# Tuning an antibody against a bacterial transcriptional regulator

The target was a bacterial transcriptional regulator, or possibly one domain of it: MTGSAVSKRIGKRIRQIRGGKSISQEDLAGDAGLNRAYVGYIERGERNPSTETLARIAKALKVPLQKLFE

The starting binder was an antibody Fv: VH: QVQLKESGPGLVAPSQSLSITCTVSGFPLSKMEVHWVRQPPGKGLEWLGIIMRRGRTFYDSALMSRLSISKDNSKSQVFLKMNSLQSTDTAMYYCASDQNNYDGGLKYWGQGTLVTVSA VL: DVLMTQTPLSLPVSLGDQASISCRSSQIFVDDKEGSFIEWYLQKPGQSPKLLIYKVSIRASGVPDRFSGSGSGTDFTLKISGVEAEDLGVYYCFQSLLYPYTFGGGTQLEIK

Predicted starting complex, target first:
Amino acid sequence: MTGSAVSKRIGKRIRQIRGGKSISQEDLAGDAGLNRAYVGYIERGERNPSTETLARIAKALKVPLQKLFE
Amino acid sequence: QVQLKESGPGLVAPSQSLSITCTVSGFPLSKMEVHWVRQPPGKGLEWLGIIMRRGRTFYDSALMSRLSISKDNSKSQVFLKMNSLQSTDTAMYYCASDQNNYDGGLKYWGQGTLVTVSA
Amino acid sequence: DVLMTQTPLSLPVSLGDQASISCRSSQIFVDDKEGSFIEWYLQKPGQSPKLLIYKVSIRASGVPDRFSGSGSGTDFTLKISGVEAEDLGVYYCFQSLLYPYTFGGGTQLEIK
Repeated sequence: MTGSAVSKRIGKRIRQIRGGKSISQEDLAGDAGLNRAYVGYIERGERNPSTETLARIAKALKVPLQKLFE
Repeated sequence: QVQLKESGPGLVAPSQSLSITCTVSGFPLSKMEVHWVRQPPGKGLEWLGIIMRRGRTFYDSALMSRLSISKDNSKSQVFLKMNSLQSTDTAMYYCASDQNNYDGGLKYWGQGTLVTVSA
Repeated sequence: DVLMTQTPLSLPVSLGDQASISCRSSQIFVDDKEGSFIEWYLQKPGQSPKLLIYKVSIRASGVPDRFSGSGSGTDFTLKISGVEAEDLGVYYCFQSLLYPYTFGGGTQLEIK
């Protein structure tokens, strides 16, 4: 259950954007077409998601992909 | 202990609609996700869709225009409906669940109900 | 959609043999960590499927330790050391990361 500094930064950013839009983790997962548990792992920096996965999340959050990188 | 049981029509004519009920006992349906899986005779397993705890659904891409999953938490029942049946929809239909973990695998399965689509 | 390809389609064995079943995904799900959402199921004749392995390598409750799962990237393997008669049936891999979820085509483990 470890992540890189980059993975932790991306996960924190996703959580911040999702929280600012009042979107639950389950709804984000659903809108992104992803397993709910996996979104949780990403937000905690426990996984290093592919660019495709990050694009799905950005689309579900309605932000440009680069926003996830701060 | 969580138990799932499917109940369906058995024999259905082509072009008609299928309706199958999954009855859940031993755990509140409001706190669990339920999946539907089918298996044509002599063939492999096919995932059909899911209804999540809060009622959100996802479906197999090829079947999504013909599928509907809904539930009634007060009756502990999940419903699968499929329109425009073809003979290729003949299959054993299962409901299954991870209870509420999403990452622990489908631990609970019903016994299945056979639906035959025949003229 | 993610395609899960199982090999072999049929695996004849003698009791006591080691069996190895392969499952390949059409795309990489996660980085180099365990492919978190790969599961294996056994279906015996006339029965519902039974969960054997989840999260690539974790045995479900009650599953004997002769079953082991491994893999990463796109390649996943189920191994059965010392096949017993009760192990015969059809094995399916399953991905539960990306909707729609998908099963592999199945591998029939049978007595040669």

The site combined an acidic helical stretch (E26, D27 and D31, around the small A29 and G30), a loop from G33 to N35, and a helix bearing R36, Y38, Y41 and R44. A further loop supplied R47, N48 and S50.

Binder residues below carry HC or LC, for heavy or light chain, and unprefixed residues belong to the target. Numbering runs sequentially along each chain. All structures were computational predictions, and every outcome came from scoring their interfaces, with nothing measured. Each variant was built on and compared with the best design so far, called the reference.

## 1. HC position 52

M to W at HC position 52 strengthened the modelled interaction and became part of the reference. In CDR-H2, methionine had only grazed E26, whereas tryptophan lay against E26, G30 and R36. Its broad ring probably suited the surface left open by G30, although HC R54 lost contacts with S24 and E26.

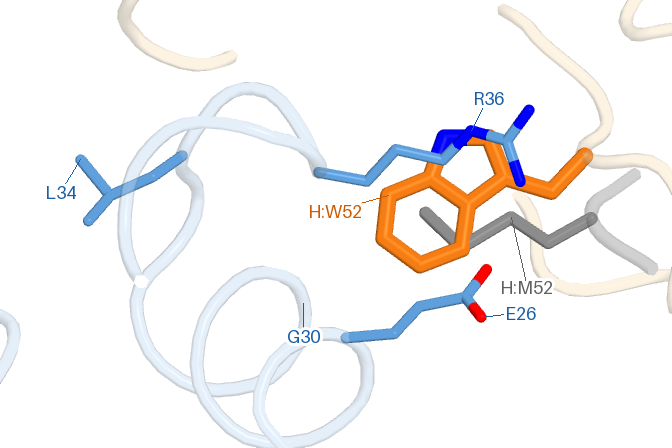
M to W at HC position 52 beside E26, G30, L34 and R36, with the old side chain gray, the new one orange and target residues blue. Throughout, dashed lines are the polar contacts of just the one model drawn; only those that persist from model to model count as bonds in the text.

## 2. HC positions 33 and 53, LC positions 33 and 99

This variant combined E to D at HC position 33, R to P at HC 53, K to P at LC 33 and Y to R at LC 99. Predicted affinity fell. HC D33 kept the salt bridge to R36, and HC P53 removed a like charge near it. LC R99 hydrogen-bonded to the backbone of A29, G30 and L34, but the tyrosine's packing against L34 disappeared, as did the bond from LC Y101 to N35. No single mutation could be blamed.

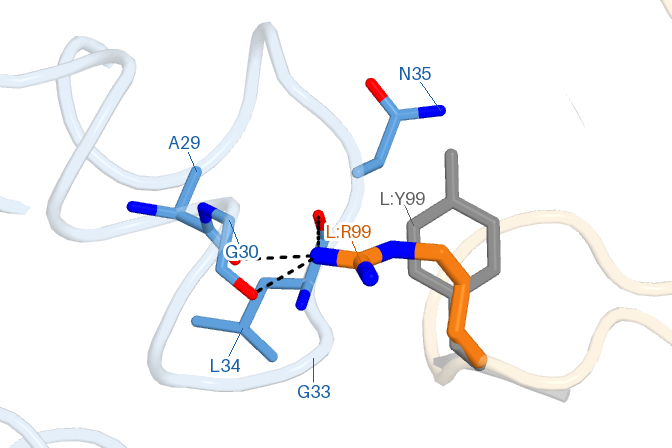
Y to R at LC position 99, with A29, G30, G33, L34 and N35.

## 3. LC position 37

With F to R at LC position 37, the antibody was predicted to bind more weakly. This CDR-L1 phenylalanine had rested against N35, Y38 and Y41, and arginine retained only N35. Losing the aromatic packing apparently outweighed new backbone hydrogen bonds to S50 elsewhere in the loop.

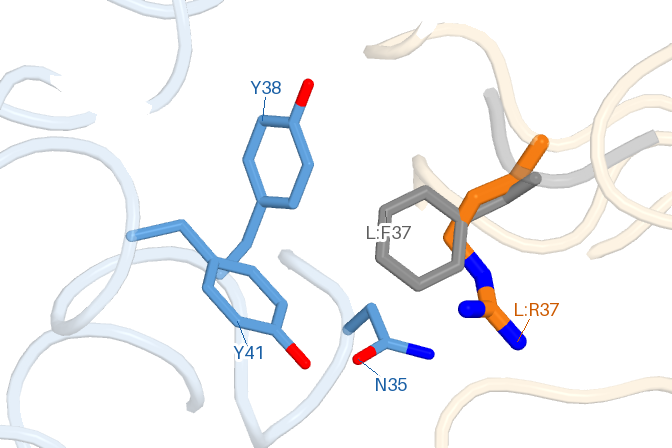
F to R at LC position 37, with N35, Y38 and Y41.

## 4. HC position 102, LC position 32

Y to R at HC position 102 and D to Y at LC 32 left predicted affinity about level. LC Y32 spread across G45 through N48, while HC R102, in CDR-H3, gave up the tyrosine's contacts with N35 and R36. Gain and loss may have cancelled.

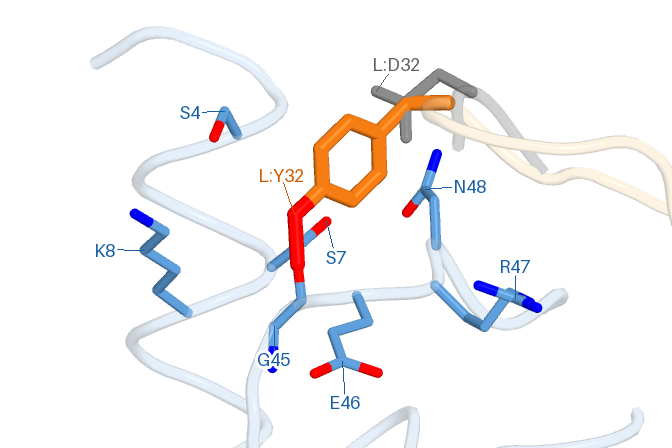
D to Y at LC position 32, near G45, E46, R47 and N48.

## 5. LC positions 30, 33, 35 and 37

CDR-L1 received V to L at LC position 30, K to R at LC 33, G to Y at LC 35 and F to S at LC 37. The result was far inferior by the score. LC Y35 gained a backbone hydrogen bond to R47, but LC L30 lost N48 and LC S37 lost N35, Y38 and Y41. As in variant 3, removing the phenylalanine plausibly hurt, though here its share was not isolated.

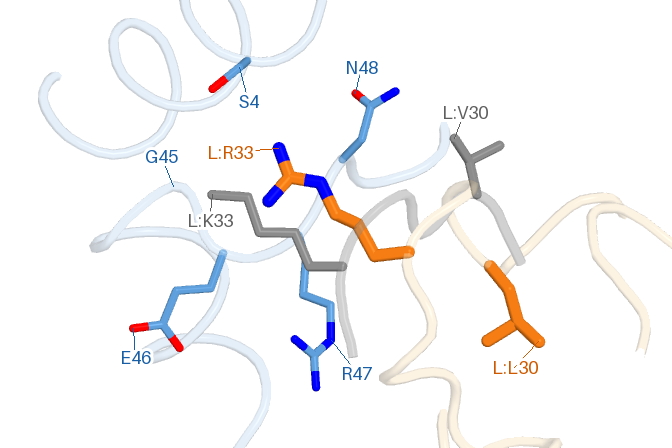
K to R at LC position 33 and V to L at LC 30, near E46, R47 and N48.

## 6. LC position 28

The predicted effect of I to T at LC position 28 was neutral. A glancing contact with S50 became a backbone hydrogen bond, perhaps worth little at an edge where water could compete.

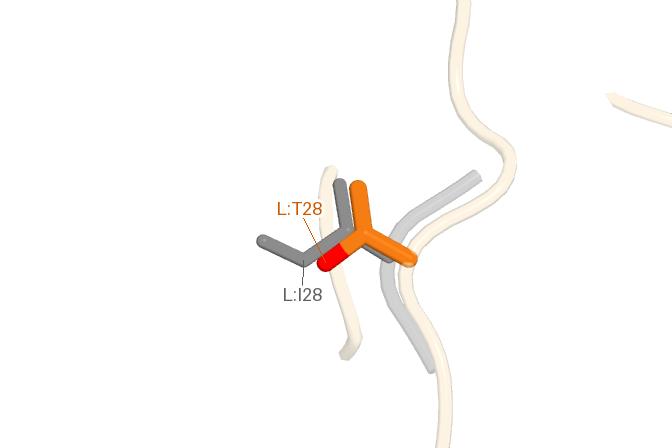
I to T at LC position 28, with no target residue close enough to draw.

## 7. HC position 103, LC position 27

D to E at HC position 103 and Q to F at LC 27 scarcely changed the modelled interaction. The longer acid kept its hydrogen bond to Y41 and leaned against that residue, while LC F27 met E52. The extra packing brought no evident benefit.

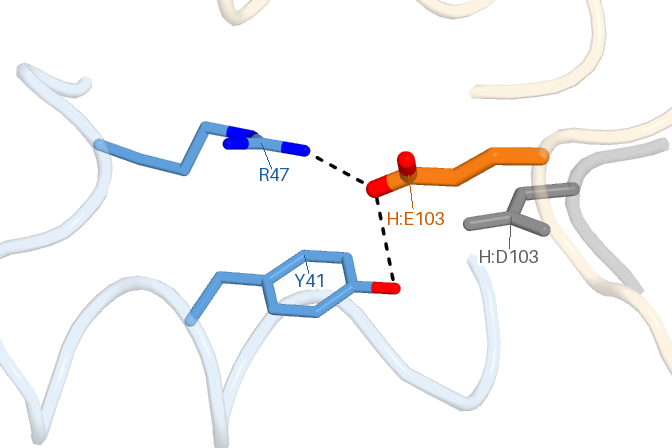
D to E at HC position 103, with Y41 and R47.

## 8. HC positions 56 and 102

After R to E at HC position 56 and Y to G at HC 102, predicted affinity fell sharply. HC R56 had formed a salt bridge with D31, and glutamate instead put negative charge beside D27 and D31. Repulsion was a likely cause, although HC G102 also lost the packing against R36.

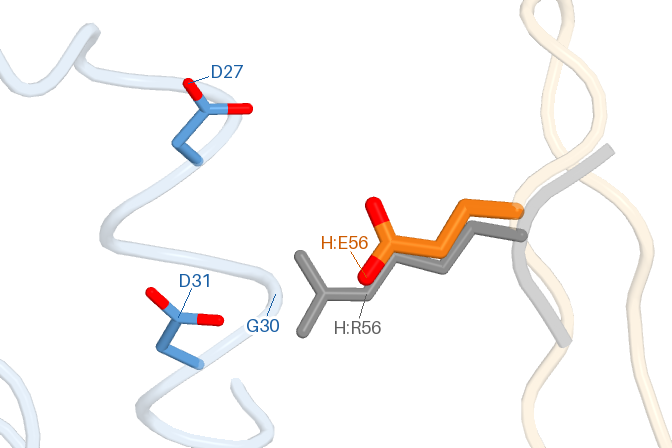
R to E at HC position 56, with D27, G30 and D31.

## 9. LC position 99

Y to W at LC position 99 weakened the modelled interaction. This CDR-L3 residue kept its contacts with G33 and L34 and added a backbone hydrogen bond to the target's R56. The contacts did not explain the decline.

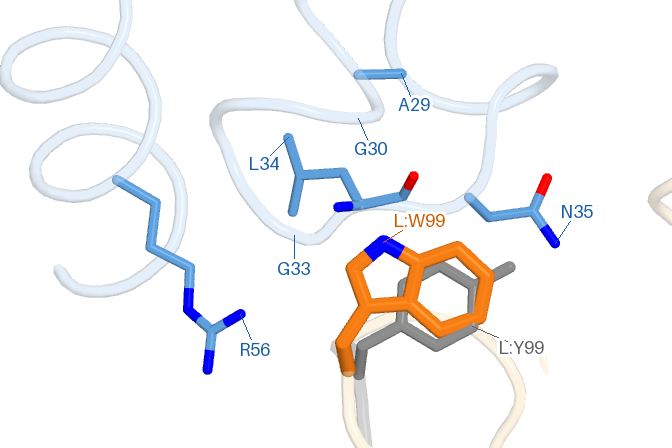
Y to W at LC position 99, near the target's G33, L34 and R56.

## 10. HC positions 53 and 102

R to P at HC position 53 with Y to E at HC 102 raised predicted affinity, giving a new reference. Proline packed against R36 where arginine had placed a like charge, and HC E33 also settled against R36. HC E102 lost the tyrosine's contacts and only brushed Y41. Relief of repulsion was a reasonable explanation, but the proline had also appeared in the inferior variant 2, so it guaranteed nothing.

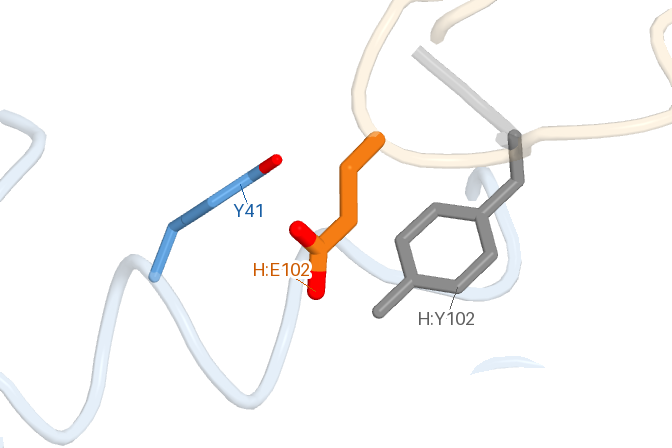
Y to E at HC position 102 near Y41, with the old binder laid onto the new pose.

## 11. HC positions 101 and 102, LC positions 30 and 31

N to S at HC position 101, E to D at HC 102, V to P at LC 30 and D to S at LC 31 together roughly tied with the reference by the score. HC D102 made a backbone hydrogen bond to Y41 and LC P30 rested on Y38. The serines lost contact with R36 and N48, possibly offsetting those gains.

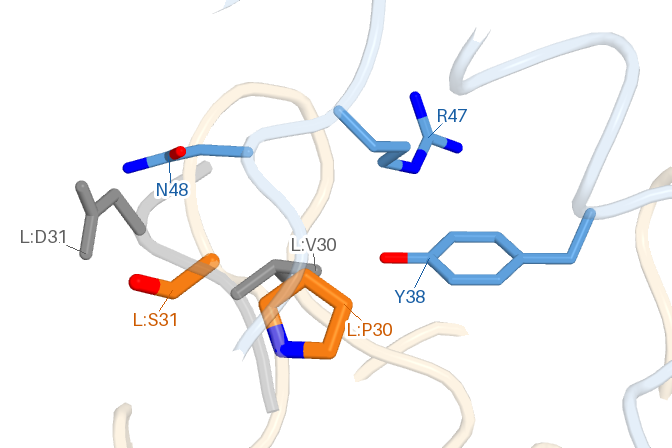
V to P at LC position 30 and D to S at LC 31, with Y38, R47 and N48.

## 12. HC position 52, LC positions 28, 29 and 32

This variant carried W to H at HC position 52, I to M at LC 28, F to H at LC 29 and D to Y at LC 32. It was predicted to bind much more weakly. HC H52 hydrogen-bonded to E26 but no longer reached G30 or R36, and HC E33 and HC P53 also stopped packing against R36. LC Y32 gained E46 through N48, while LC M28 and LC H29 made no lasting contact. Given variant 1, losing the tryptophan was the leading suspect.

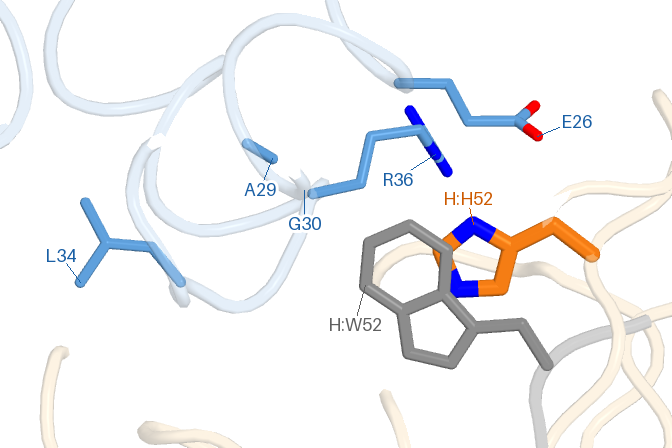
W to H at HC position 52, near E26, G30 and R36.

## 13. HC position 54, LC position 97

R to L at HC position 54 and L to F at LC 97 had a negative predicted effect. HC L54 lost a faint contact with E26, while LC F97 kept N35 and Y38 and added L34. The contacts offered no clear cause, though removing positive charge near the acidic helix may have mattered.

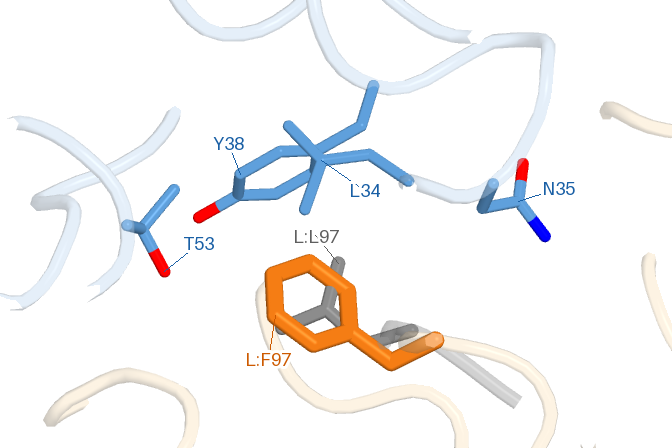
L to F at LC position 97, with L34, N35, Y38 and T53.

## 14. HC position 58, LC positions 58, 99 and 101

F to V at HC position 58 came with I to R at LC 58, Y to M at LC 99 and Y to A at LC 101. The variant was predicted to bind more tightly and became the reference. LC M99 preserved the contacts with G33 and L34, but HC V58 eased away from G30, LC A101 lost the hydrogen bond to N35, and LC R58 stayed out of steady contact.

The gains appeared elsewhere: the backbones of HC R54 and HC G55 bonded to E26, as HC E33 and HC P53 loosened from R36. Smaller side chains may have let CDR-H2 reseat, but no mutation was tested alone.

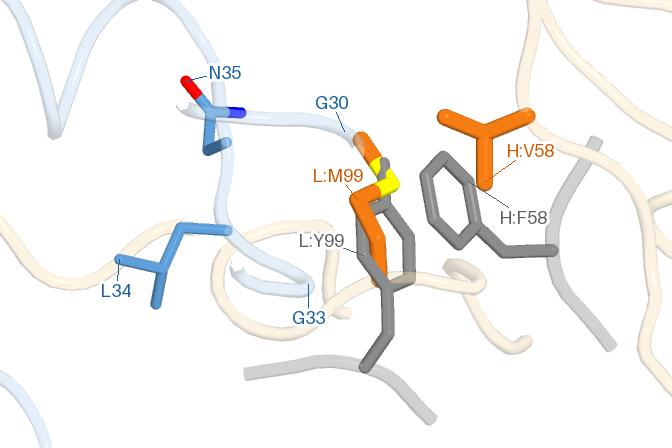
Y to M at LC position 99 and F to V at HC 58, with G30, G33, L34 and N35.

## 15. LC position 35

With G to S at LC position 35, predicted affinity held steady. Neither residue engaged the target consistently, and new packing between HC R56 and D27 made no apparent difference.

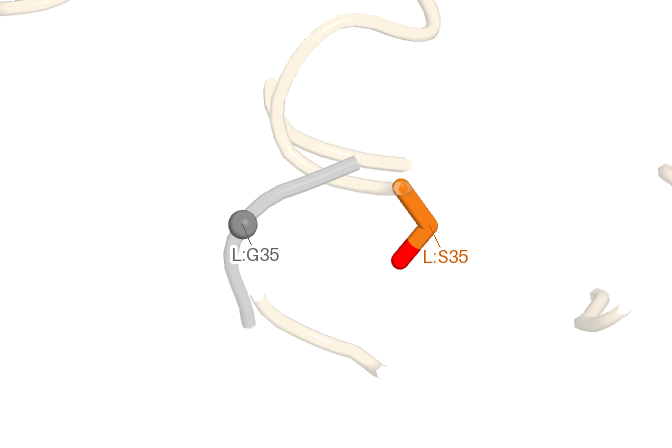
G to S at LC position 35, with the old binder laid onto the new pose and no target residue close enough to draw.

## 16. LC positions 34 and 98

E to S at LC position 34 and L to G at LC 98 left the modelled interaction essentially unchanged. LC 34 had no stable contact either way, and the leucine had merely skimmed G33, L34 and the target's R56, so there was probably little to lose.

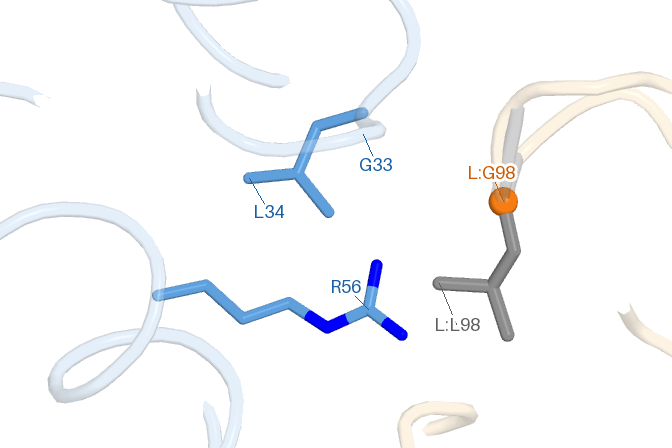
L to G at LC position 98, with the target's G33, L34 and R56.

## 17. HC position 33

E to D at HC position 33 was about equal to the reference by the score. This CDR-H1 glutamate had already lost its salt bridge to R36, so shortening it removed only a marginal contact. Elsewhere, HC D103 gained a hydrogen bond to Y41.

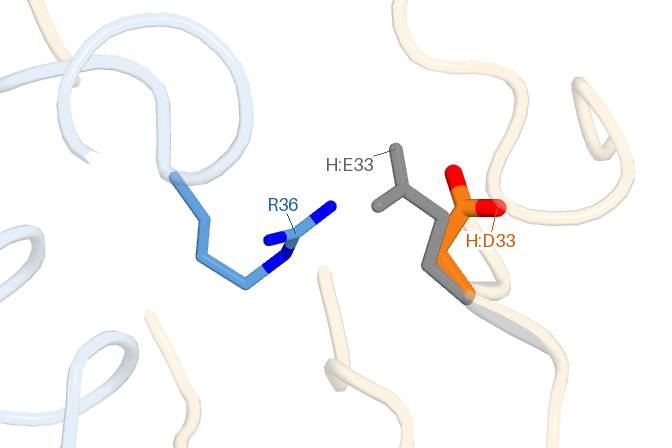
E to D at HC position 33, with R36.

## The final design

Variant 14 was the best overall, and far superior to the start by the score: VH: QVQLKESGPGLVAPSQSLSITCTVSGFPLSKMEVHWVRQPPGKGLEWLGIIWPRGRTVYDSALMSRLSISKDNSKSQVFLKMNSLQSTDTAMYYCASDQNNEDGGLKYWGQGTLVTVSA VL: DVLMTQTPLSLPVSLGDQASISCRSSQIFVDDKEGSFIEWYLQKPGQSPKLLIYKVSRRASGVPDRFSGSGSGTDFTLKISGVEAEDLGVYYCFQSLLMPATFGGGTQLEIK

It carried HC W52 from variant 1, HC P53 and HC E102 from variant 10, and its own HC V58, LC R58, LC M99 and LC A101. Its interface was predicted with confidence.

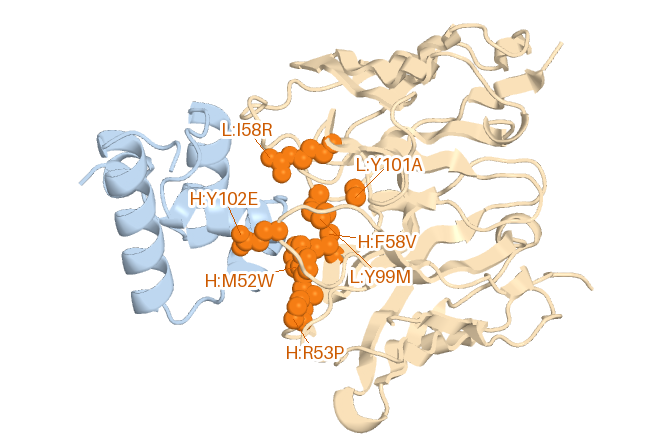
The final complex, with the target pale blue, the binder pale orange and side chains that differ from the start as orange spheres.

## What this target wants

At the acidic helix, the predictions favored a broad aromatic at HC 52, covering E26, A29, G30 and R36, and a positive side chain at HC 56, pairing with D27 and D31. Backbone hydrogen bonds from CDR-H2 held E26.

Along the next helix, they favored phenylalanine at LC 37 against N35, Y38 and Y41. In the final model, HC E102 paired with R44 and LC D31 with R47, though neither acid's value was isolated. Between the helices, the backbone of LC 96, 97 and 99 gripped G33 and N35. Tyrosine or methionine served at LC 99, whereas tryptophan was predicted to bind more weakly.

The predictions argued against an acid at HC 56, replacing the rings of HC W52 or LC F37, and, more tentatively, positive charge beside R36. Extra contacts around G45 to E52 brought no clear gain in any variant that made them.